# Antibody Fv variants against a DUF721 domain-containing protein

Target, a DUF721 domain-containing protein from Actinomycetota: MKEIEDIGSIIDLVVARMDINTKLKTSGIFNHWEEIVGKEIAKRSRPDKLVHKILYISVSTSTWANELSLMSEKLIKNINSFAGEEIVGSLRFKADL

Starting Fv, with heavy (HC) and light (LC) chains each numbered sequentially: VH: QVQLQESGPGLVKPSETLSLTCTVSGFSLSNYAMHWVRQAPGKGLEWLGVIYVSGSTYYNTPFTSRLTISVDTSKNQFSLKLSSVTAADTAVYYCARQDFALFDHWGQGTLVTVSS VL: EIVLTQSPDFQSVTPKEKVTITCRASQSVGKSLHWYQQKPDQSPKLLIKHASTLQSGIPSRFSGSGSGTDFTLTINSLEAEDAATYYCQQGRDLPFTFGQGTKLEIK

A model of the two together, with the target as the first chain:
Amino acid sequence: MKEIEDIGSIIDLVVARMDINTKLKTSGIFNHWEEIVGKEIAKRSRPDKLVHKILYISVSTSTWANELSLMSEKLIKNINSFAGEEIVGSLRFKADL
Amino acid sequence: QVQLQESGPGLVKPSETLSLTCTVSGFSLSNYAMHWVRQAPGKGLEWLGVIYVSGSTYYNTPFTSRLTISVDTSKNQFSLKLSSVTAADTAVYYCARQDFALFDHWGQGTLVTVSS
Amino acid sequence: EIVLTQSPDFQSVTPKEKVTITCRASQSVGKSLHWYQQKPDQSPKLLIKHASTLQSGIPSRFSGSGSGTDFTLTINSLEAEDAATYYCQQGRDLPFTFGQGTKLEIK
């Protein structure tokens, strides 16, 4: 029996069990990105990660980062509607595609 | 095994409140948004509204003043109340479970007739 | 709200023939378009999800295609048990909406 596995693994397992639904919904958002945001936005963006309700999105240009930032409220609504849960509270854009 | 079952009175008088319950099993209401959809006799499907895991709701525009959806996770139930009903509210009412903006499981439906 | 228009409203079809049902959205829904089958006196049953993905347990004679605004449900070699009403549904925007339905009957 490993010490880290005893305490850290039990906490990780409990967190994983309690959070499995959120992980599945996050994966679903990433796998269906074009369906959620539409063809034009999907051509210029990719979801990167979701951390504490902040969705990080890589975009192709700073112009697109600015345009999508102005649409943040609508994008958040559409993402959460797709997921069936308010898993995204805010967006962060990076022009690094 | 995922199951949904609608229950409630089959007959409601005009101007009164229609009240339905959906009892679920095989999954946790804390993990899924739940919907109500209705179908008037011989007509198509009409989406009524949703309750999210957070307890937030969204109602279809014609129903925003009359519809209430609520959840009781301890009883594995969620409910619909539709106030001030008329004959136009006669329909089969379905509860449905959301999966990625679609409905993967439906209840059997319950007919509610609005008649004096 | 996004309006879905199905065509045809009604079709009488000979067994073994190919059936095509269309759904047109008033604005782009990407691939957030799903198909349901409803047999008489039954609840709707999911057939096709995300425009083209066959739901588990659905016969392979059913298929879906399309993206954006124009979508097609196809039944290759219709069987008698396929007599039903078919609905498309969009999940892009709230309120979620359904097409008006397409009723298939067997000749």

All structures and outcomes here are computed predictions, and none has been tested experimentally.

## HC Phe100Tyr + LC Phe96Trp

HC Phe100Tyr + LC Phe96Trp was more likely to bind than the starting Fv, by the model. In CDR-H3, the ring at HC 100 stayed against target Phe82 and exchanged target Gly28 for His32. In CDR-L3, the larger tryptophan rested on target Ser81, which phenylalanine had only grazed. LC Arg92 gained a hydrogen bond to the target Val37 backbone, while HC Ala101 lost its backbone bond to target Phe82. Neither edit could be credited alone, and the candidate became the incumbent.

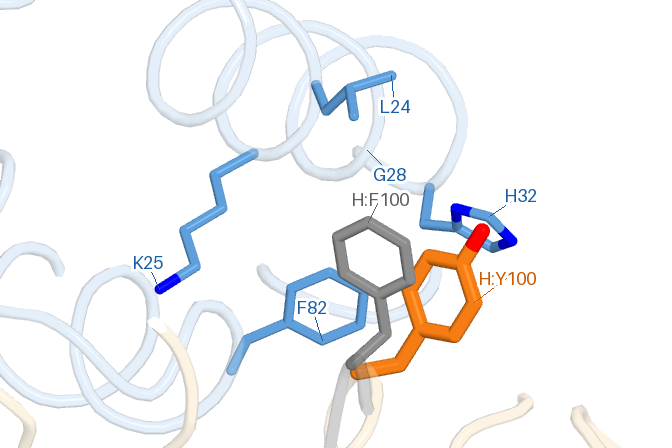
HC Phe100Tyr, with the old side chain in gray, the new one in orange and target residues, including Gly28, His32 and Phe82, in blue. These views use one predicted model apiece and draw its polar contacts as dashes; a bond that most other predictions lack is treated as absent in the text.

## LC Lys31His + LC His50Gly

LC Lys31His + LC His50Gly was predicted to destabilize the complex greatly and was dropped. LC Lys31 had only brushed target Glu35, whereas LC His50, in CDR-L2, had lain against target His32 and Glu35 and hydrogen-bonded to the latter. The candidate could not be placed reliably, plausibly because glycine has no side chain to make those contacts.

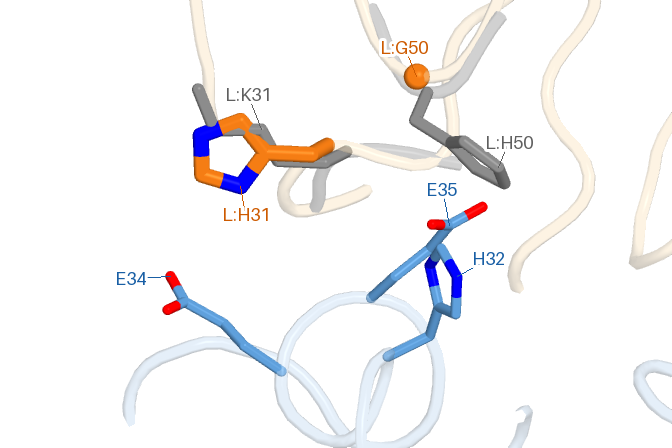
LC Lys31His + LC His50Gly beside target His32, Glu34 and Glu35.

## LC His50Asn

LC His50Asn alone made binding far less likely, by the model, so the incumbent stood. No dependable binding arrangement emerged. Asparagine can donate a hydrogen bond but is shorter and has no ring, suggesting that target His32 and Glu35 called for histidine's reach and flat surface as well as its polarity.

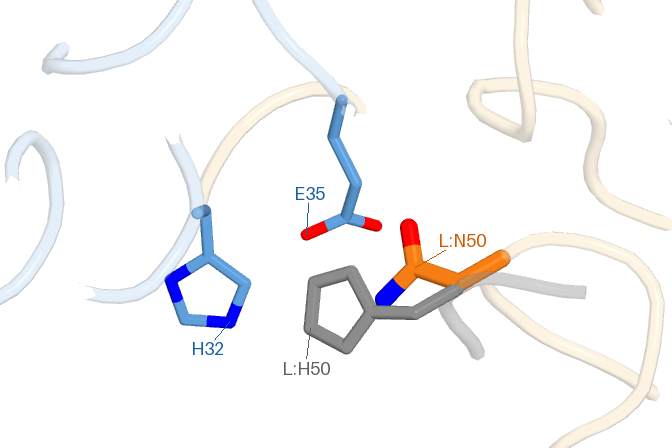
LC His50Asn with target His32 and Glu35.

## HC Ala101Trp + LC Ser32Tyr

Strong destabilization was predicted for HC Ala101Trp + LC Ser32Tyr, which was discarded. HC Ala101 had sat against target Phe82, and LC Ser32, in CDR-L1, had touched and hydrogen-bonded to target Glu35. Large aromatic rings may not fit these close approaches, although the modelled complex was too uncertain to show which was responsible.

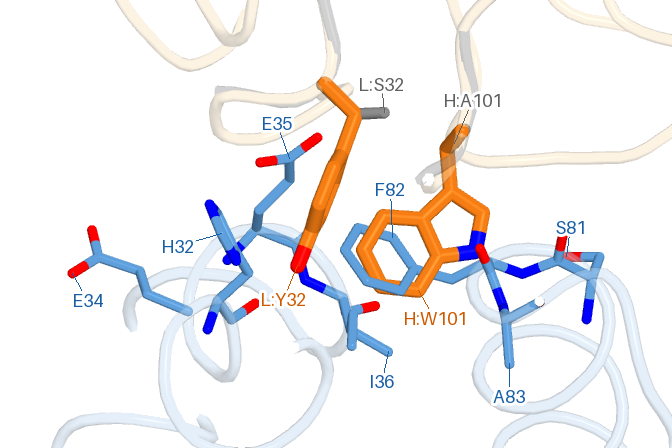
HC Ala101Trp + LC Ser32Tyr laid onto the incumbent's pose, near target Glu35 and Phe82.

## HC Tyr100Thr + LC Arg92His

With HC Tyr100Thr + LC Arg92His, the model found binding much less likely, and neither edit was kept. HC Tyr100 had covered target His32 and Phe82, while LC Arg92 had hydrogen-bonded to the backbone of target Ile36 and Val37. Both replacements have less reach, but the candidate had no trustworthy geometry from which to read new contacts.

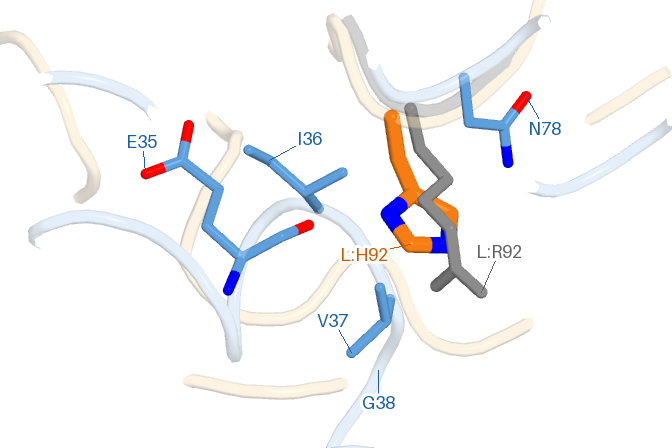
LC Arg92His near target Ile36, Val37 and Asn78.

## HC Asn31Thr + HC Val53Ser

HC Asn31Thr + HC Val53Ser was predicted to stabilize the complex and became the incumbent. In CDR-H1, threonine kept the hydrogen bond from its backbone to target Lys25 and added packing against target Asn21. In CDR-H2, valine had skimmed target Lys25, Gly84 and Glu85, and serine skimmed only Glu85. Either the added packing or a more polar residue at the interface edge could have helped.

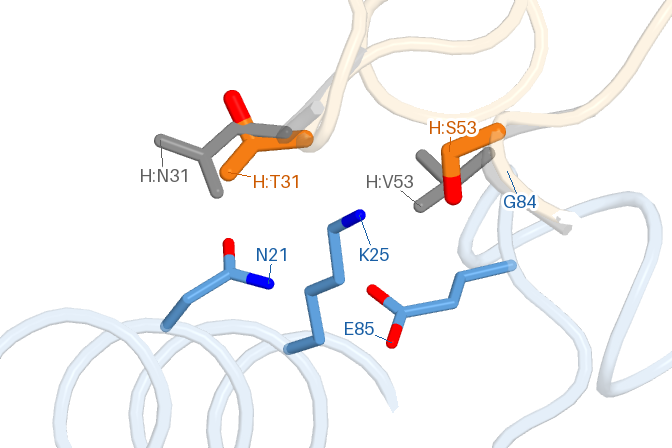
HC Asn31Thr + HC Val53Ser with target Asn21, Lys25, Gly84 and Glu85.

## HC Tyr100Asn + LC Leu94Trp

The candidate carrying HC Tyr100Asn + LC Leu94Trp was far less likely to bind, by the model, and was set aside. HC 100 kept target Phe82 but lost His32, and LC 94 kept target Ser81 but lost Lys77. Hydrogen bonds from LC Arg92 to target Val37 and from LC Asp93 to target Asn78 also disappeared. New packing by HC Tyr52 and LC His50 apparently did not compensate.

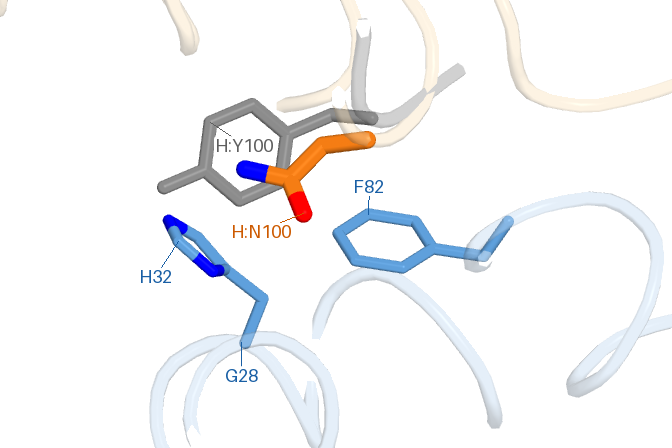
HC Tyr100Asn beside target Gly28, His32 and Phe82.

## LC Gly30Ser

LC Gly30Ser was predicted to stabilize the complex greatly and was carried forward. Glycine at this CDR-L1 position had made no consistent contact. Serine hydrogen-bonded to the backbone of target Glu34 and settled against Glu35, probably extending the hold that LC Ser32 and LC His50 had on this helix. The gain came despite HC Gln98 losing its bond to the target Phe82 backbone.

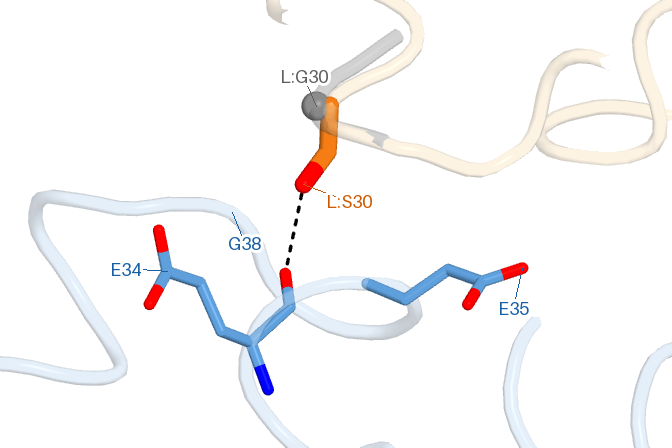
LC Gly30Ser with target Glu34, Glu35 and Gly38.

## HC Ala101Ile + LC Leu94Val

HC Ala101Ile + LC Leu94Val left the Fv much less likely to bind, by the model, and was rejected. HC Ala101 had contacted target Phe82, and LC Leu94 had spanned target Lys77 and Ser81. Isoleucine may have crowded the former site, or valine fallen short of the latter, but the Fv's position was too uncertain to tell.

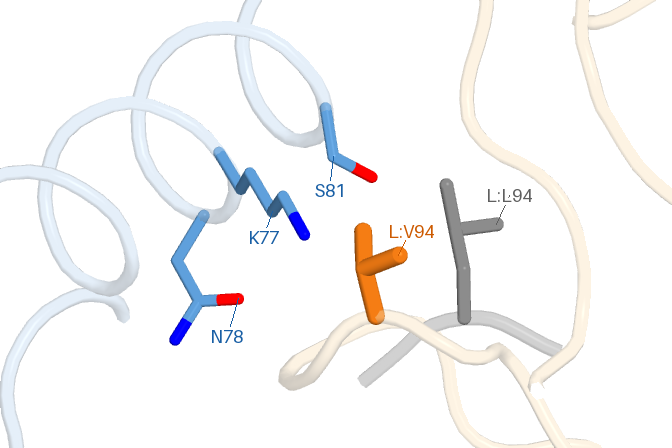
LC Leu94Val near target Lys77, Asn78 and Ser81.

## HC Gln98Met

The single edit HC Gln98Met was predicted to destabilize the complex severely and was not retained. This CDR-H3 glutamine had hydrogen-bonded to the backbone of target Ser81. Methionine is similar in size but lacks the amide donor, which may explain why the model found no reliable fit.

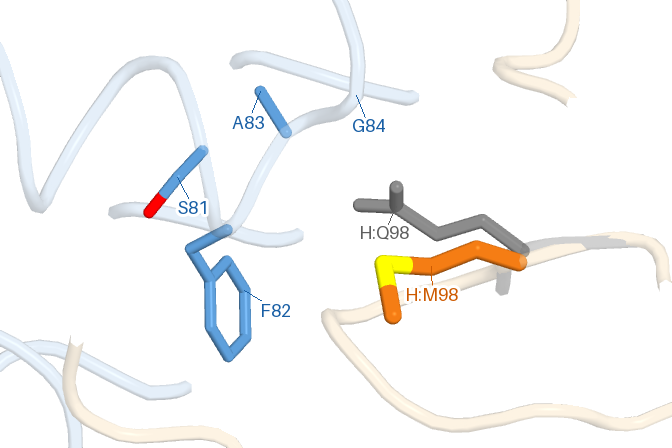
HC Gln98Met laid onto the incumbent's pose, with target Ser81 through Gly84.

## HC Tyr100Ala + LC Arg92Leu

By the model, HC Tyr100Ala + LC Arg92Leu was far less likely to bind than the incumbent, which remained. Alanine still met target Phe82 but no longer reached His32. Leucine gave up the bond to the target Ile36 backbone and made only glancing contacts. LC Asp93 also lost its bond to target Asn78, and LC Leu94 its packing on target Ser81. Removing the HC 100 ring was a plausible cause, though not an isolated one.

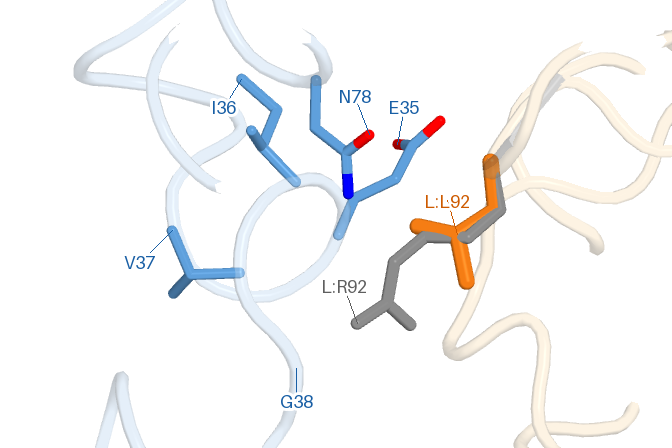
LC Arg92Leu beside target Glu35, Ile36 and Asn78.

## LC Trp96Met

For LC Trp96Met, the prediction was a large destabilization, and tryptophan stayed. Both the incumbent's tryptophan and the methionine only grazed target Ser81, so the contacts did not explain the result. The bulky ring may instead support neighboring binder loops.

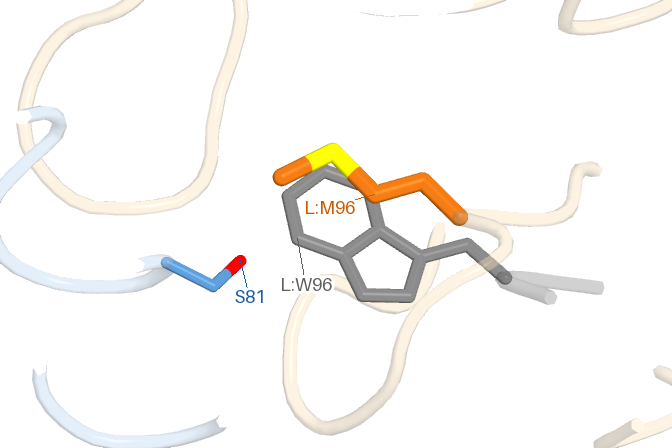
LC Trp96Met with target Ser81.

## LC Ser30Tyr

LC Ser30Tyr was about as likely to bind as the incumbent, by the model, and did not replace it. Tyrosine lost the bond to the target Glu34 backbone but lay along target Glu35 through Gly38. LC Arg92 lost its bond to target Ile36 and came near the like charge of target Lys74. Broader packing may have offset these costs.

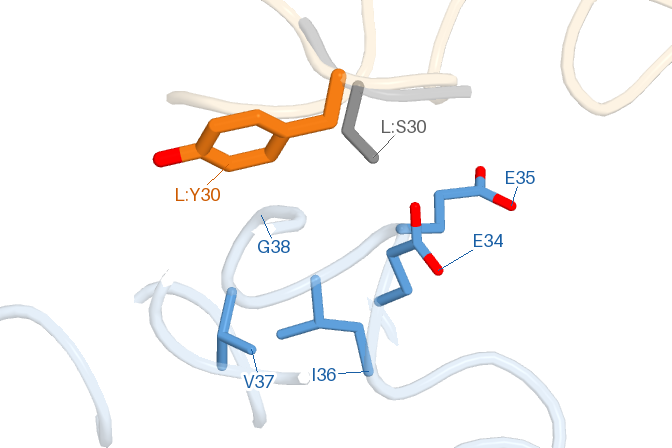
LC Ser30Tyr alongside target Glu34 through Gly38.

## LC Val29Asn

Predicted stability was essentially unchanged by LC Val29Asn, which was not adopted. This CDR-L1 valine had marginal contact with target Glu35, and asparagine had no persistent partner. HC Tyr58 gained packing on target Lys77, while LC Ser32 lost its hydrogen bond to target Glu35, so that bond appeared either minor or compensated.

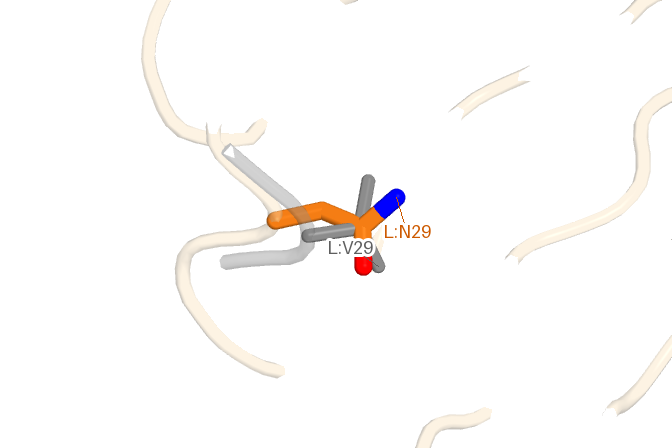
LC Val29Asn, with no target residue close enough to be drawn.

## HC Ala33Asn + HC Tyr100Leu

HC Ala33Asn + HC Tyr100Leu was predicted to be strongly destabilizing and was dropped. In CDR-H1, HC 33 traded packing on target Gly84 for a hydrogen bond to Glu85. Leucine kept target Phe82 but met Gly28 in place of His32. The Fv shifted, gaining packing on target Leu24 and Glu85 but losing the bonds from HC Thr31, Ser56 and Gln98 to target Lys25, Glu86 and Ser81, respectively. That wider disruption probably outweighed the gains.

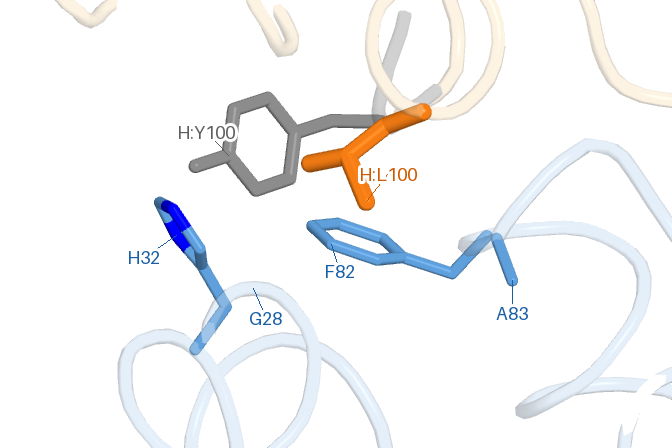
HC Tyr100Leu among target Gly28, His32, Phe82 and Ala83.

## HC Ala33Arg + LC Ser32Gly

HC Ala33Arg + LC Ser32Gly sharply lowered the modelled likelihood of binding, leaving the incumbent in place. Arginine may have been too large where alanine had rested on target Gly84, and glycine removed the hydroxyl that had engaged target Glu35. The model could not position the candidate with confidence, and the effects were not separable.

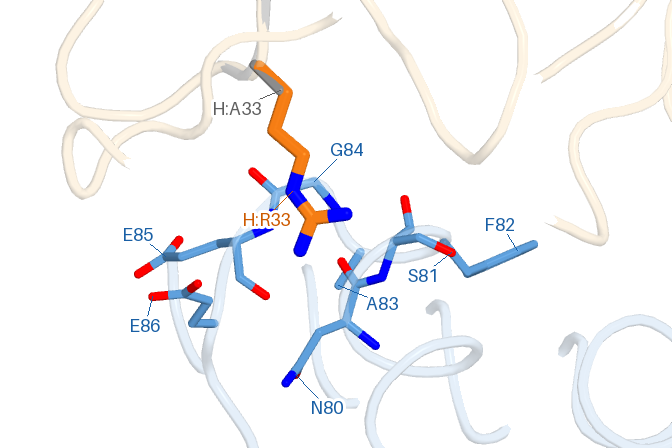
HC Ala33Arg laid onto the incumbent's pose, near target Asn80 through Glu86.

## LC Arg92Tyr + LC Asp93Leu

LC Arg92Tyr + LC Asp93Leu was predicted to leave stability about the same, and the incumbent was kept. LC 92 lost its bond to the target Ile36 backbone, and LC 93 its salt bridge to target Lys74 and hydrogen bond to Asn78. Both replacements touched the target only lightly, and LC Leu94 lost its packing too. The contacts did not account for this tolerance, which suggested that these CDR-L3 interactions contributed little on balance.

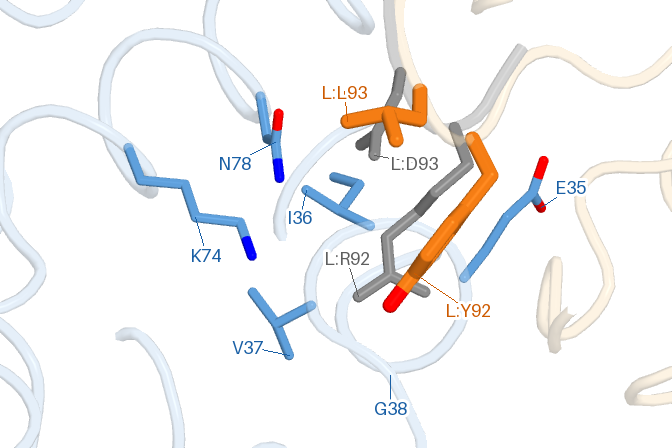
LC Arg92Tyr + LC Asp93Leu with target Ile36, Lys74 and Asn78.

## HC Thr31Pro + LC Leu94Pro

With HC Thr31Pro + LC Leu94Pro, binding was far less likely, by the model, and both edits were discarded. HC 31 kept its backbone bond to target Lys25 but lost Asn21. LC 94 still met target Lys77 and Ser81, and HC Gln98 regained its bond to the target Phe82 backbone. Such modest changes explained little, so proline's restricted backbone may have strained either loop.

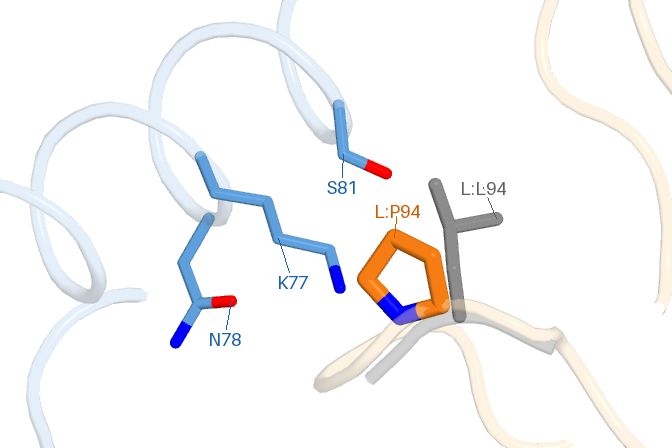
LC Leu94Pro near target Lys77, Asn78 and Ser81.

## HC Asn31Thr + Val53Ser + Phe100Tyr with LC Gly30Ser + Phe96Trp

The best design overall carried these edits and was, by the model, far more likely to bind than the starting Fv.

Final sequence: VH: QVQLQESGPGLVKPSETLSLTCTVSGFSLSTYAMHWVRQAPGKGLEWLGVIYSSGSTYYNTPFTSRLTISVDTSKNQFSLKLSSVTAADTAVYYCARQDYALFDHWGQGTLVTVSS VL: EIVLTQSPDFQSVTPKEKVTITCRASQSVSKSLHWYQQKPDQSPKLLIKHASTLQSGIPSRFSGSGSGTDFTLTINSLEAEDAATYYCQQGRDLPWTFGQGTKLEIK

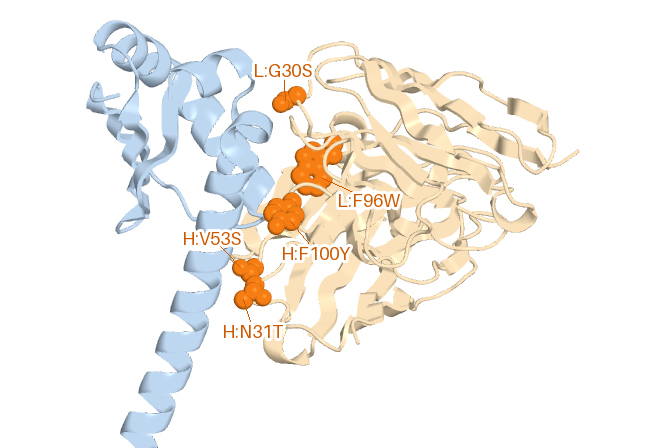
The whole final complex, with the target in pale blue, the binder in pale orange and side chains that differ from the start as orange spheres.

The predictions favored a binder that engaged both the target helix around His32 and Glu35 and the target stretch from Ser81 to Glu86. Single edits gave the clearest preferences: histidine at LC 50, a hydrogen-bonding amide at HC 98, tryptophan over methionine at LC 96, and a side chain at LC 30, serine or tyrosine, that reached target Glu35.

Paired edits pointed less firmly to an aromatic ring at HC 100 spanning target His32 and Phe82, small residues at HC 33 and HC 101, and serine at LC 32. HC Thr31 and HC Ser53 were favored together, while LC 29, 92 and 93 tolerated some change. The predictions argued against adding bulk at HC 33, HC 101 or LC 32, removing the rings at HC 100 or LC 50, and placing prolines together at HC 31 and LC 94.